The target was a BACON domain-containing protein from Bacteroides.

Target sequence: MKYIILIFLLAIVSCNDAEDDEIYINDFPHRISEPPLLDNKGDTAFIIMTPAEGWRLHAAGTVVNKDSIALNVKMTHTFLLEEDWFSIKKEQEDSVMTVIVDENTSGDIREIILWLSYIGSSMSTYTIKQNP

Starting minibinder sequence: SAEENALNLAHIKLHLQNMIQFLRKYREAIAEAKDGGVKKRLKKEYKDAKKYFASLLVEARATFEKYKTDDNGDIEELFVQVKEEIAQ

The predicted pose of the binder on its target:
């Protein structure tokens, strides 16, 4: 929990570096594969979350054309987001979170930002980017 | 650049909105919890989050002041709302 805003604020200052150089609590990065960079023509990503159980989605949002939208999500162990241009699905017993995105016609990078935790870890942001 | 500045402001806005949603959903989860042990753990997580968010708002304000323009009244309102949510 202590590093969410600090990590977020440092990432803001480091804008457009295209690197994930934020400070993590070690056990969170070992438990989820690195955020993918998705193709502009539409894409599917399979994100490995190990172990399968114990993950919680706290919040989610998007940034498109520098406009942010906070999504109304339930704090849950089973993730099901179905939105205008993407879907995310993870069953509690499944170690794979599946992310499907439509073609990006916005002319700008699009971001999906998830606030995730695993049992005993700090909550952290997980940002999935799609090329323009 | 103007594009980078706008993206930074969008990120600040989203994270303030997420703090509000986080605190509201925790209060809902606490109210709905039937098991006393679960309820106690949720209350602790909620109190810890409030302390953390309160301390981080100081830095978020400083960062916002660096990038803000004349048209960020919506973000100013979100700072007020987060403070109100923390006070609950």
């Amino acid at each position: 929990m202590k590093y969410i805003i600090l990590i977020f604020l440092l990432a803001i200052v480091s804008c457009n570096d295209a690197e994930d150089d934020e400070i993590y609590i070690n056990d969170f990065p070992h438990r989820i594969s690195e955020p993918p960079l998705l193709d502009n023509k539409g894409d599917t990503a399979f994100i490995i979350m190990t172990p399968a159980e114990g993950w919680r989605l706290h919040a989610a949002g998007t940034v498109v054309n520098k406009d942010s939208i906070a999504l109304n999500v339930k704090m849950t162990h089973t993730f099901l987001l179905e939105e205008d241009w993407f879907s995310i699905k993870k069953e509690q017993e499944d170690s794979v979170m599946t992310v499907i995105v439509d073609e990006n016609t916005s002319g700008d990078i699009r971001e999906i930002i998830l606030w995730l935790s695993y049992i005993g870890s700090s909550m952290s942001t997980y940002t999935i980017k799609q090329n323009p | 650049s103007a594009e980078e500045n706008a993206l930074n402001l969008a990120h600040i806005k989203l994270h303030l909105q997420n703090m509000i949603q986080f605190l509201r959903k925790y209060r809902e989860a606490i109210a709905e919890a039937k098991d006393g042990g679960v309820k106690k753990r949720l209350k602790k997580e909620y109190k810890d989050a409030k302390k953390y968010f309160a301390s981080l708002l100081v830095e978020a304000r400083a960062t916002f002041e660096k990038y803000k323009t004349d048209d960020n009244g919506d973000i100013e309102e979100l700072f007020v709302q987060v403070k109100e949510e923390i006070a609950q």

All structures here were predicted, and every statement about binding rests on a computed assessment of their interfaces rather than on measurement.

The first step, Y52L, was expected to enhance affinity. Tyr52, on the binder's second helix, had made no consistent contact, whereas leucine lay against the target's Ile4 and Ile5. A branched aliphatic side chain probably suited these nonpolar neighbors better than a large ring tipped with a hydroxyl. This variant became the baseline for further mutation.

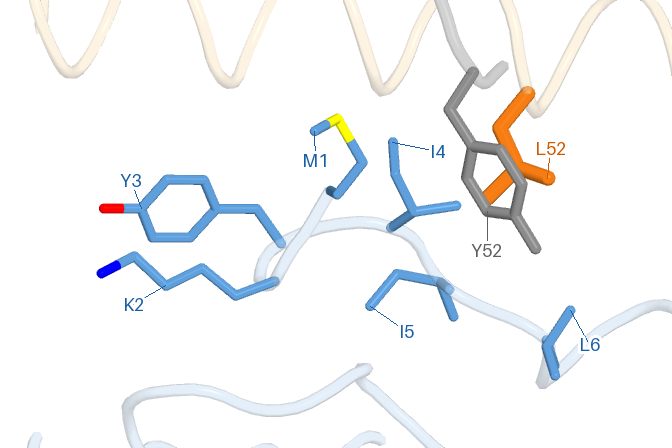
Y52L, with the old side chain in gray, the new one in orange and target residues, including Ile4 and Ile5, in blue. Only one of the repeated predictions is pictured each time, with dashes for its possible hydrogen bonds; the text goes by what most predictions agree on, which may be fewer bonds.

With A10Q, computed binding went down sharply. Ala10, on the first helix, had rested against the target's Lys66 and formed a backbone hydrogen bond to its Ser68. The glutamine variant could not be placed reliably on the target, which suggested that so close an approach favored a short side chain. Alanine was retained.

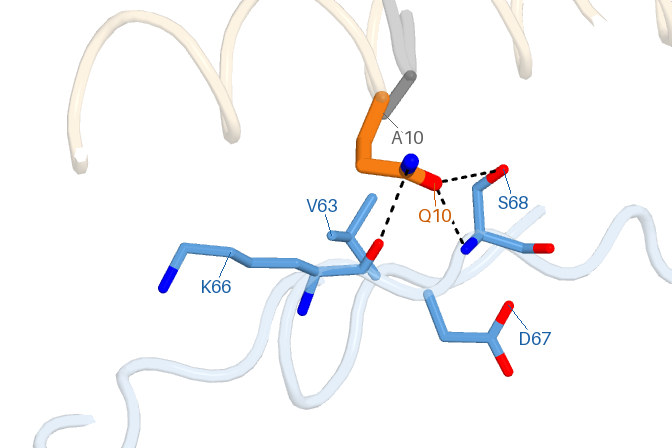
A10Q beside target residues Val63, Lys66, Asp67 and Ser68.

D48I ranked better and joined Y52L in the baseline. Asp48, on the second helix, had lacked a regular partner, while isoleucine grazed the target's Leu10 and Ala11, and the binder shifted its position. Removing a charge near nonpolar residues may have helped, although such light contact was only a partial explanation.

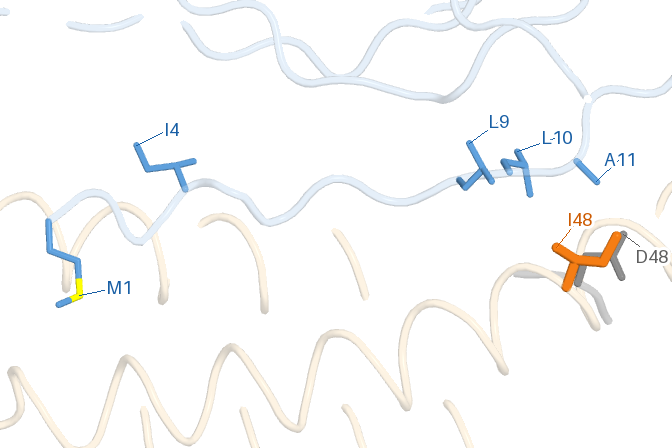
D48I with target residues Leu9, Leu10 and Ala11.

The next step, H11K, was expected to give a weaker binder and was set aside. His11, on the first helix, had touched the target's Tyr3 and hydrogen-bonded to its Glu111. Lysine formed a salt bridge with that glutamate and met the target's Ile5, but the binder moved, and its His15 and Leu56 both lost hold of target Leu6. The new charge pair apparently did not repay the disturbed packing.

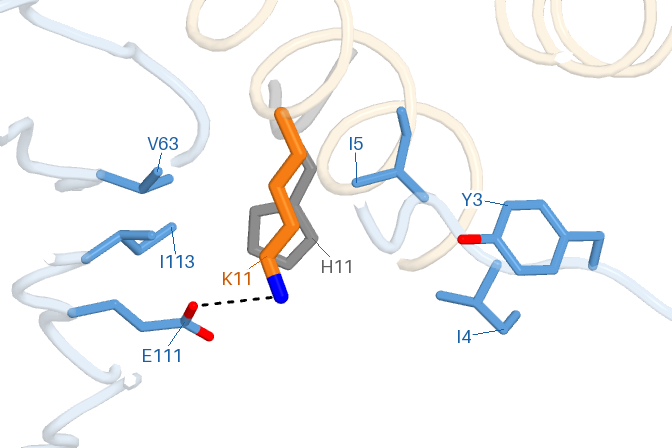
H11K among target residues Tyr3, Ile5 and Glu111.

K66I left computed binding essentially unchanged. The binder's own Lys66, on the second helix, had no lasting contact with the target, and neither did its replacement. The contact between binder Leu56 and target Leu6 disappeared without evident cost. The mutation was not carried forward.

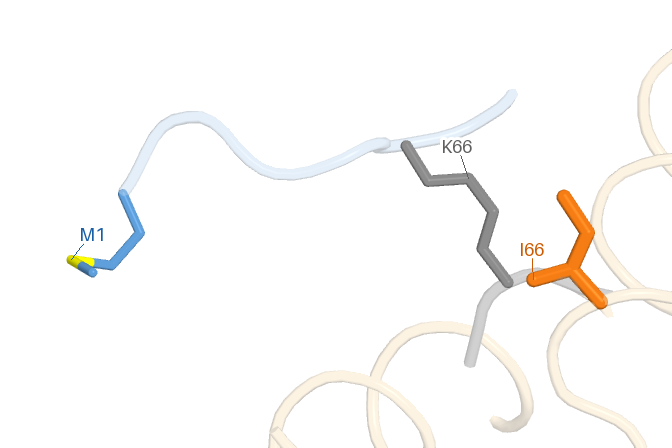
K66I on the binder, shown with the target's Met1.

K25E ranked far worse than the baseline. Lys25, on the first helix, had hydrogen-bonded to the target's Asn72 and leaned on its Val73, and with glutamate no dependable complex emerged. Glutamate is shorter, carries the opposite charge and cannot donate a hydrogen bond from its carboxylate, any of which could have undone that arrangement.

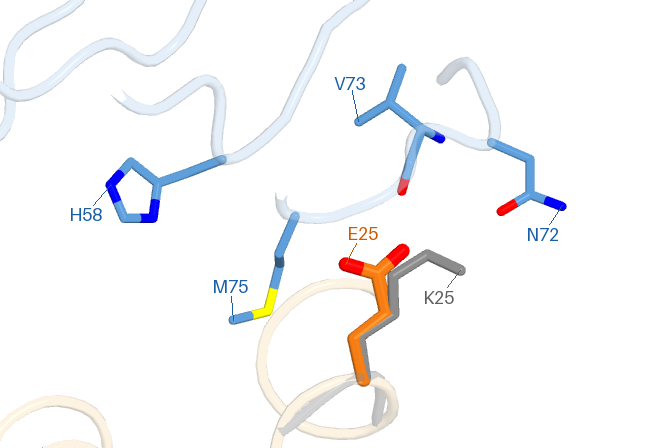
K25E laid onto the earlier design's pose, near target residues Asn72 and Val73.

A large drop in computed binding also followed H15Y. His15, on the first helix, had packed against the target's Leu6 and Trp115 and shared a hydrogen bond with the tryptophan. The variant's placement was uncertain. As this baseline sat on the target, the larger ring may have been unable to fit or to preserve that bond.

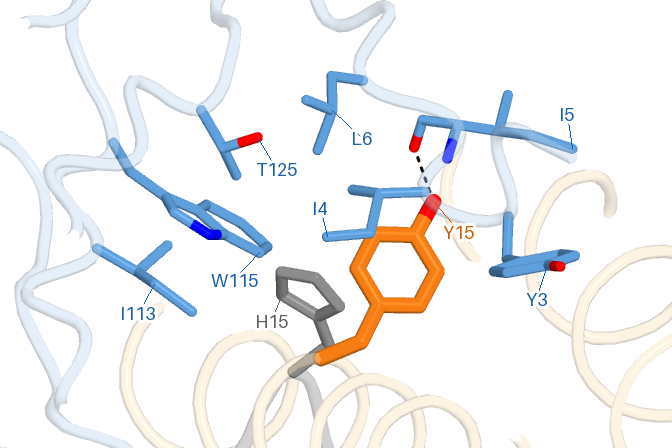
H15Y with target residues Leu6, Ile113 and Trp115.

L14H was expected to reduce affinity severely. Leu14, on the first helix, had covered a patch formed by the target's Gly61, Ser68, Ala70 and Ile113. Histidine yielded no convincing bound arrangement, plausibly because a flat, polar ring was a poor substitute for leucine on this largely nonpolar surface.

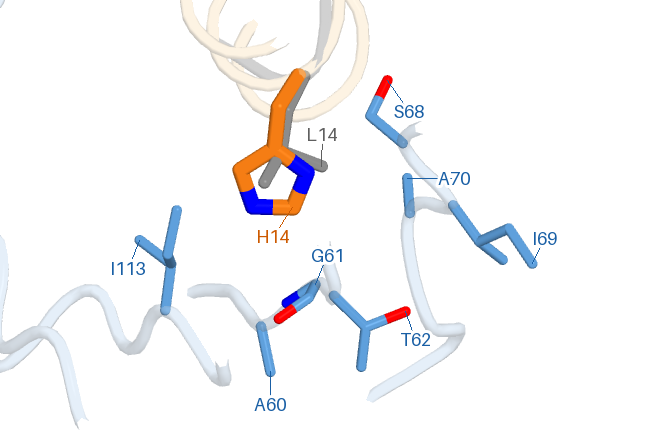
L14H superimposed on the earlier design's pose, with target residues Gly61, Ser68, Ala70 and Ile113.

H11I gave what was expected to be a much weaker binder. Isoleucine could not reproduce the hydrogen bond from His11 to the target's Glu111, and the model settled on no reliable complex. Since lysine had kept a polar link to that glutamate and cost less, the position seemed to need a partner for the carboxylate, with histidine fitting best of the three.

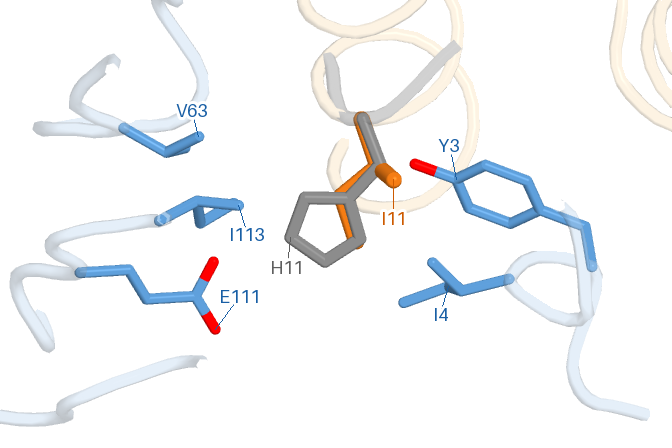
H11I laid onto the earlier design's pose, beside target residues Tyr3 and Glu111.

A10Q was tried again on the same baseline and ranked far worse. In place of alanine's close fit against the target's Lys66 and Ser68, there was once more no well-defined mode of binding. The addition of D48I since the earlier attempt had evidently done nothing to accommodate glutamine.

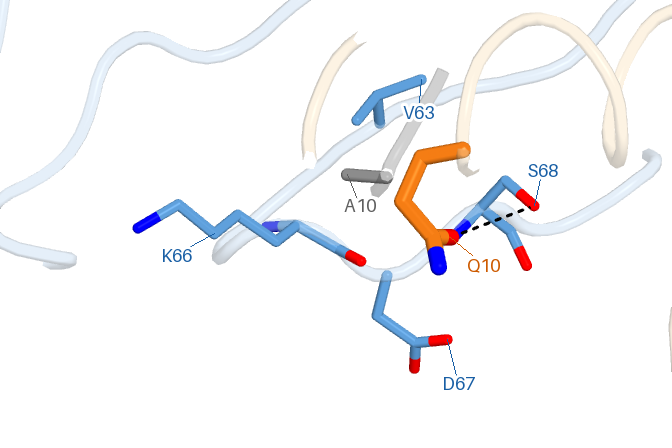
A10Q facing Lys66, Asp67 and Ser68 of the target.

Computed binding fell steeply with F53R. Phe53, on the second helix, had only brushed the target's Phe8 and Trp115, yet the arginine variant had no trustworthy position on the target. Those slight contacts hardly explained so large a loss. A charge beside the aromatic patch, or disturbed packing within the binder, might have been responsible.

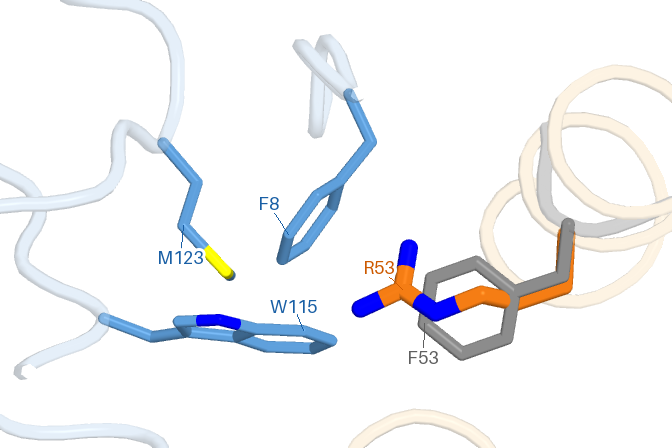
F53R overlaid on the earlier design's pose, with target residues Phe8, Trp115 and Met123.

L56E, one helical turn along, was likewise expected to reduce affinity greatly. Leu56 had nestled against the target's Leu6, Ile7 and Phe8, and glutamate left the complex unresolved. A carboxylate there would presumably have had to shed water without gaining a polar partner. The baseline still carried only Y52L+D48I.

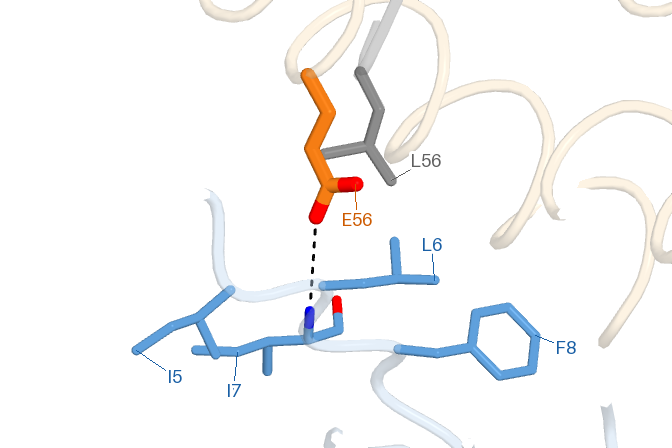
L56E alongside target residues Leu6, Ile7 and Phe8.

F22I ranked far better. Phe22, on the first helix, had contacted the target's His58 and Met123, and isoleucine kept both while also reaching Ala59 and Trp115. The binder shifted, its His15 met target Ile113, and its Asn18 gained hydrogen bonds to target Trp115 and the backbone of target Ala60. The more compact hydrophobic side chain probably let the helix seat more closely on the target's strands. The baseline became Y52L+D48I+F22I.

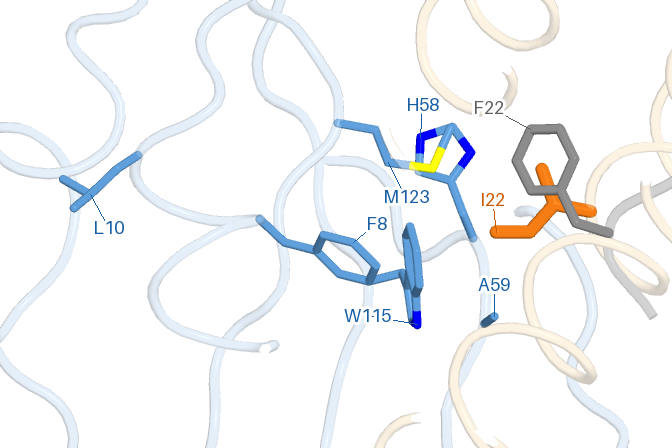
F22I among target residues His58, Ala59, Trp115 and Met123.

Against this baseline, F53Y was expected to be a far weaker binder. Phe53 now packed against the target's Trp115 and Met123, whereas tyrosine merely skimmed the methionine. Binder Leu14 picked up a contact with the tryptophan, but Asn18 lost its new hydrogen bonds and His15 parted from target Ile113. Taken with the arginine result, this suggested that position 53 tolerated little added polarity or length.

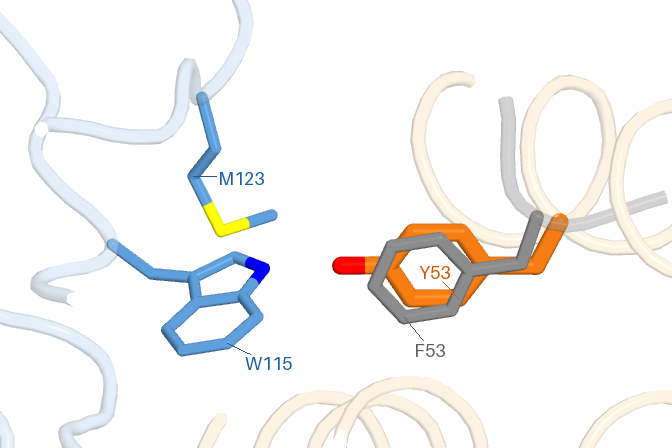
F53Y next to the target's Trp115 and Met123.

A10Q, applied to the newer baseline, made computed binding go down. This time glutamine had a defined position, touching the target's Lys66, Asp67 and Ser68 and hydrogen-bonding to both the backbone and side chain of the serine. Elsewhere, binder Tyr26 gained target His58, while binder His15 lost target Ile113. Despite its richer local contacts, the longer side chain may have compromised the seating of the helix, and alanine stayed.

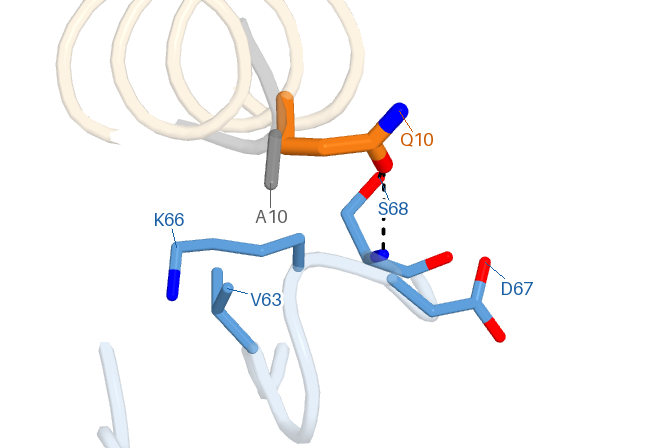
A10Q with the target's Val63 and its Lys66 to Ser68 segment.

I22Q was expected to reduce affinity substantially. Glutamine still reached the target's His58 and Ala59 but gave up Trp115 and Met123, and binder His15 again separated from target Ile113. Being smaller than phenylalanine was therefore not enough: position 22 appeared to need a nonpolar side chain as well.

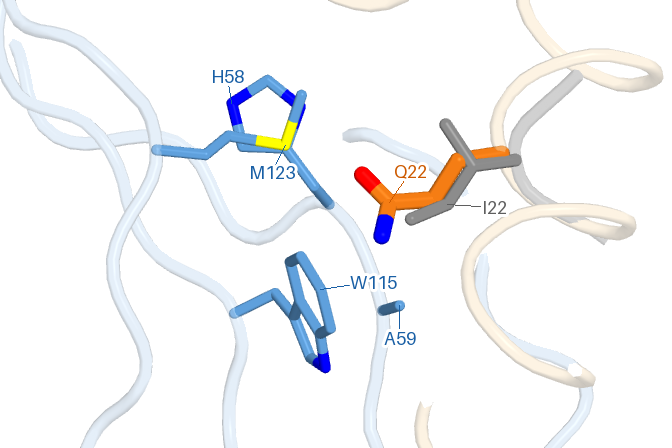
I22Q surrounded by target residues His58, Ala59, Trp115 and Met123.

H15Y, repeated with Ile22 in place, ranked about level with the baseline and was not adopted. Tyrosine preserved histidine's contacts with the target's Phe8, Ile113 and Trp115 and added Leu6 and Thr125, while binder Lys25 gained a hydrogen bond to the backbone of target His58. In this baseline His15 no longer hydrogen-bonded to the tryptophan, which may explain why a previously costly mutation was now tolerated.

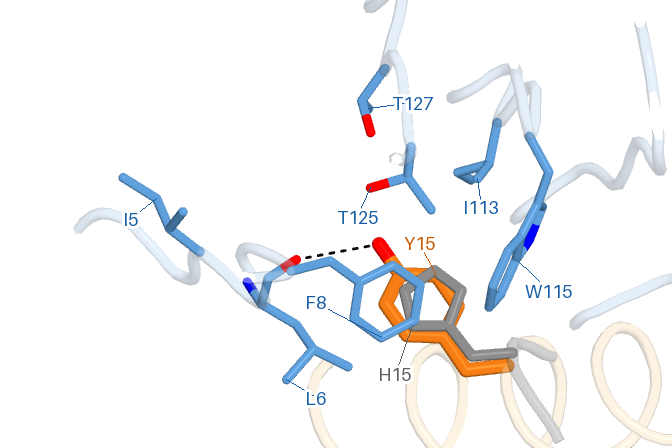
H15Y amid target residues Leu6, Phe8, Ile113, Trp115 and Thr125.

I12F ranked worse. Neither side chain at this first-helix position engaged the target consistently, so the effect was probably indirect. Binder Lys25 lost its hydrogen bond to the backbone of target Val73, and binder Leu52 and Leu56 lost contact with target Met123 and Trp115, respectively. The bulkier ring may have altered how the helices lay together.

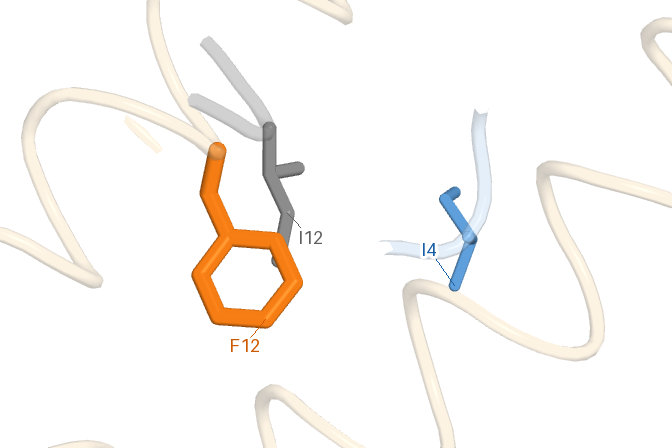
I12F shown with the target's Ile4.

With N18V, computed binding held roughly steady. Valine kept this first-helix position against the target's Ala59 and Trp115 but could not make asparagine's hydrogen bonds. Binder Leu14 and His15 both left target Ile113, and Leu14 gained contact with the tryptophan as binder Met19 lost it. The lower cost of burying a nonpolar side chain may have offset these losses. The baseline kept Asn18.

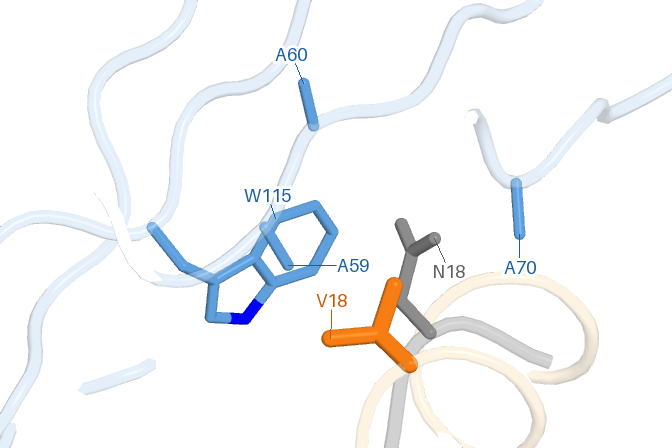
N18V near target residues Ala59, Ala60 and Trp115.

The best design overall was Y52L+D48I+F22I, which ranked far better than the start and had a confidently predicted interface.

Final sequence: SAEENALNLAHIKLHLQNMIQILRKYREAIAEAKDGGVKKRLKKEYKIAKKLFASLLVEARATFEKYKTDDNGDIEELFVQVKEEIAQ

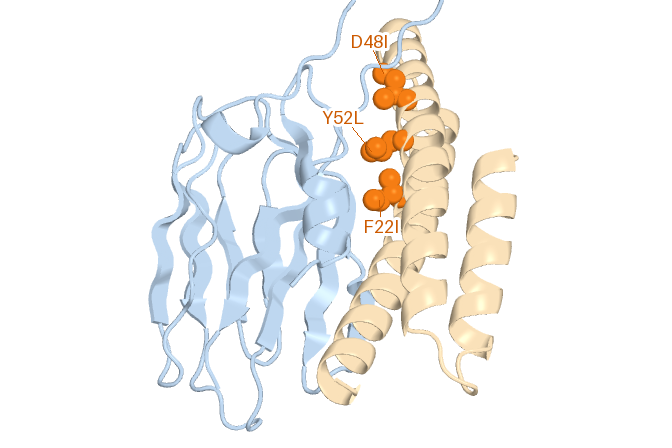
The whole final complex, with the target in pale blue, the binder in pale orange and the side chains changed by Y52L+D48I+F22I as orange spheres.

The predictions favored a binder that covered the target's Trp115 and Met123 with closely fitting nonpolar side chains. Isoleucine at binder position 22 brought the largest gain, outranking both a bulkier ring and a polar amide. The second helix contributed Leu52, Phe53 and Leu56 to the same patch, and binder Leu14 covered the neighboring surface around target Ala70 and Ile113. Isoleucine was also preferred to aspartate at position 48, although it had no steady target contact in the final complex.

Around this center, the predictions favored a small residue at binder position 10, histidine at 11 to pair with target Glu111, and lysine at 25 to donate a hydrogen bond to the loop carrying target Val73. Binder Lys44, Glu45 and Lys51 formed salt bridges whose value was not tested. Once Ile22 was present, position 15 accepted histidine or tyrosine, and position 18 asparagine or valine. The changes to avoid were polar or charged groups at positions 14, 22, 53 and 56, added bulk at 10 and 12, a nonpolar side chain at 11 and an acidic one at 25. An extra hydrogen bond or salt bridge did not by itself raise predicted affinity, which seemed to depend more on how well the helices sat against the target as a whole.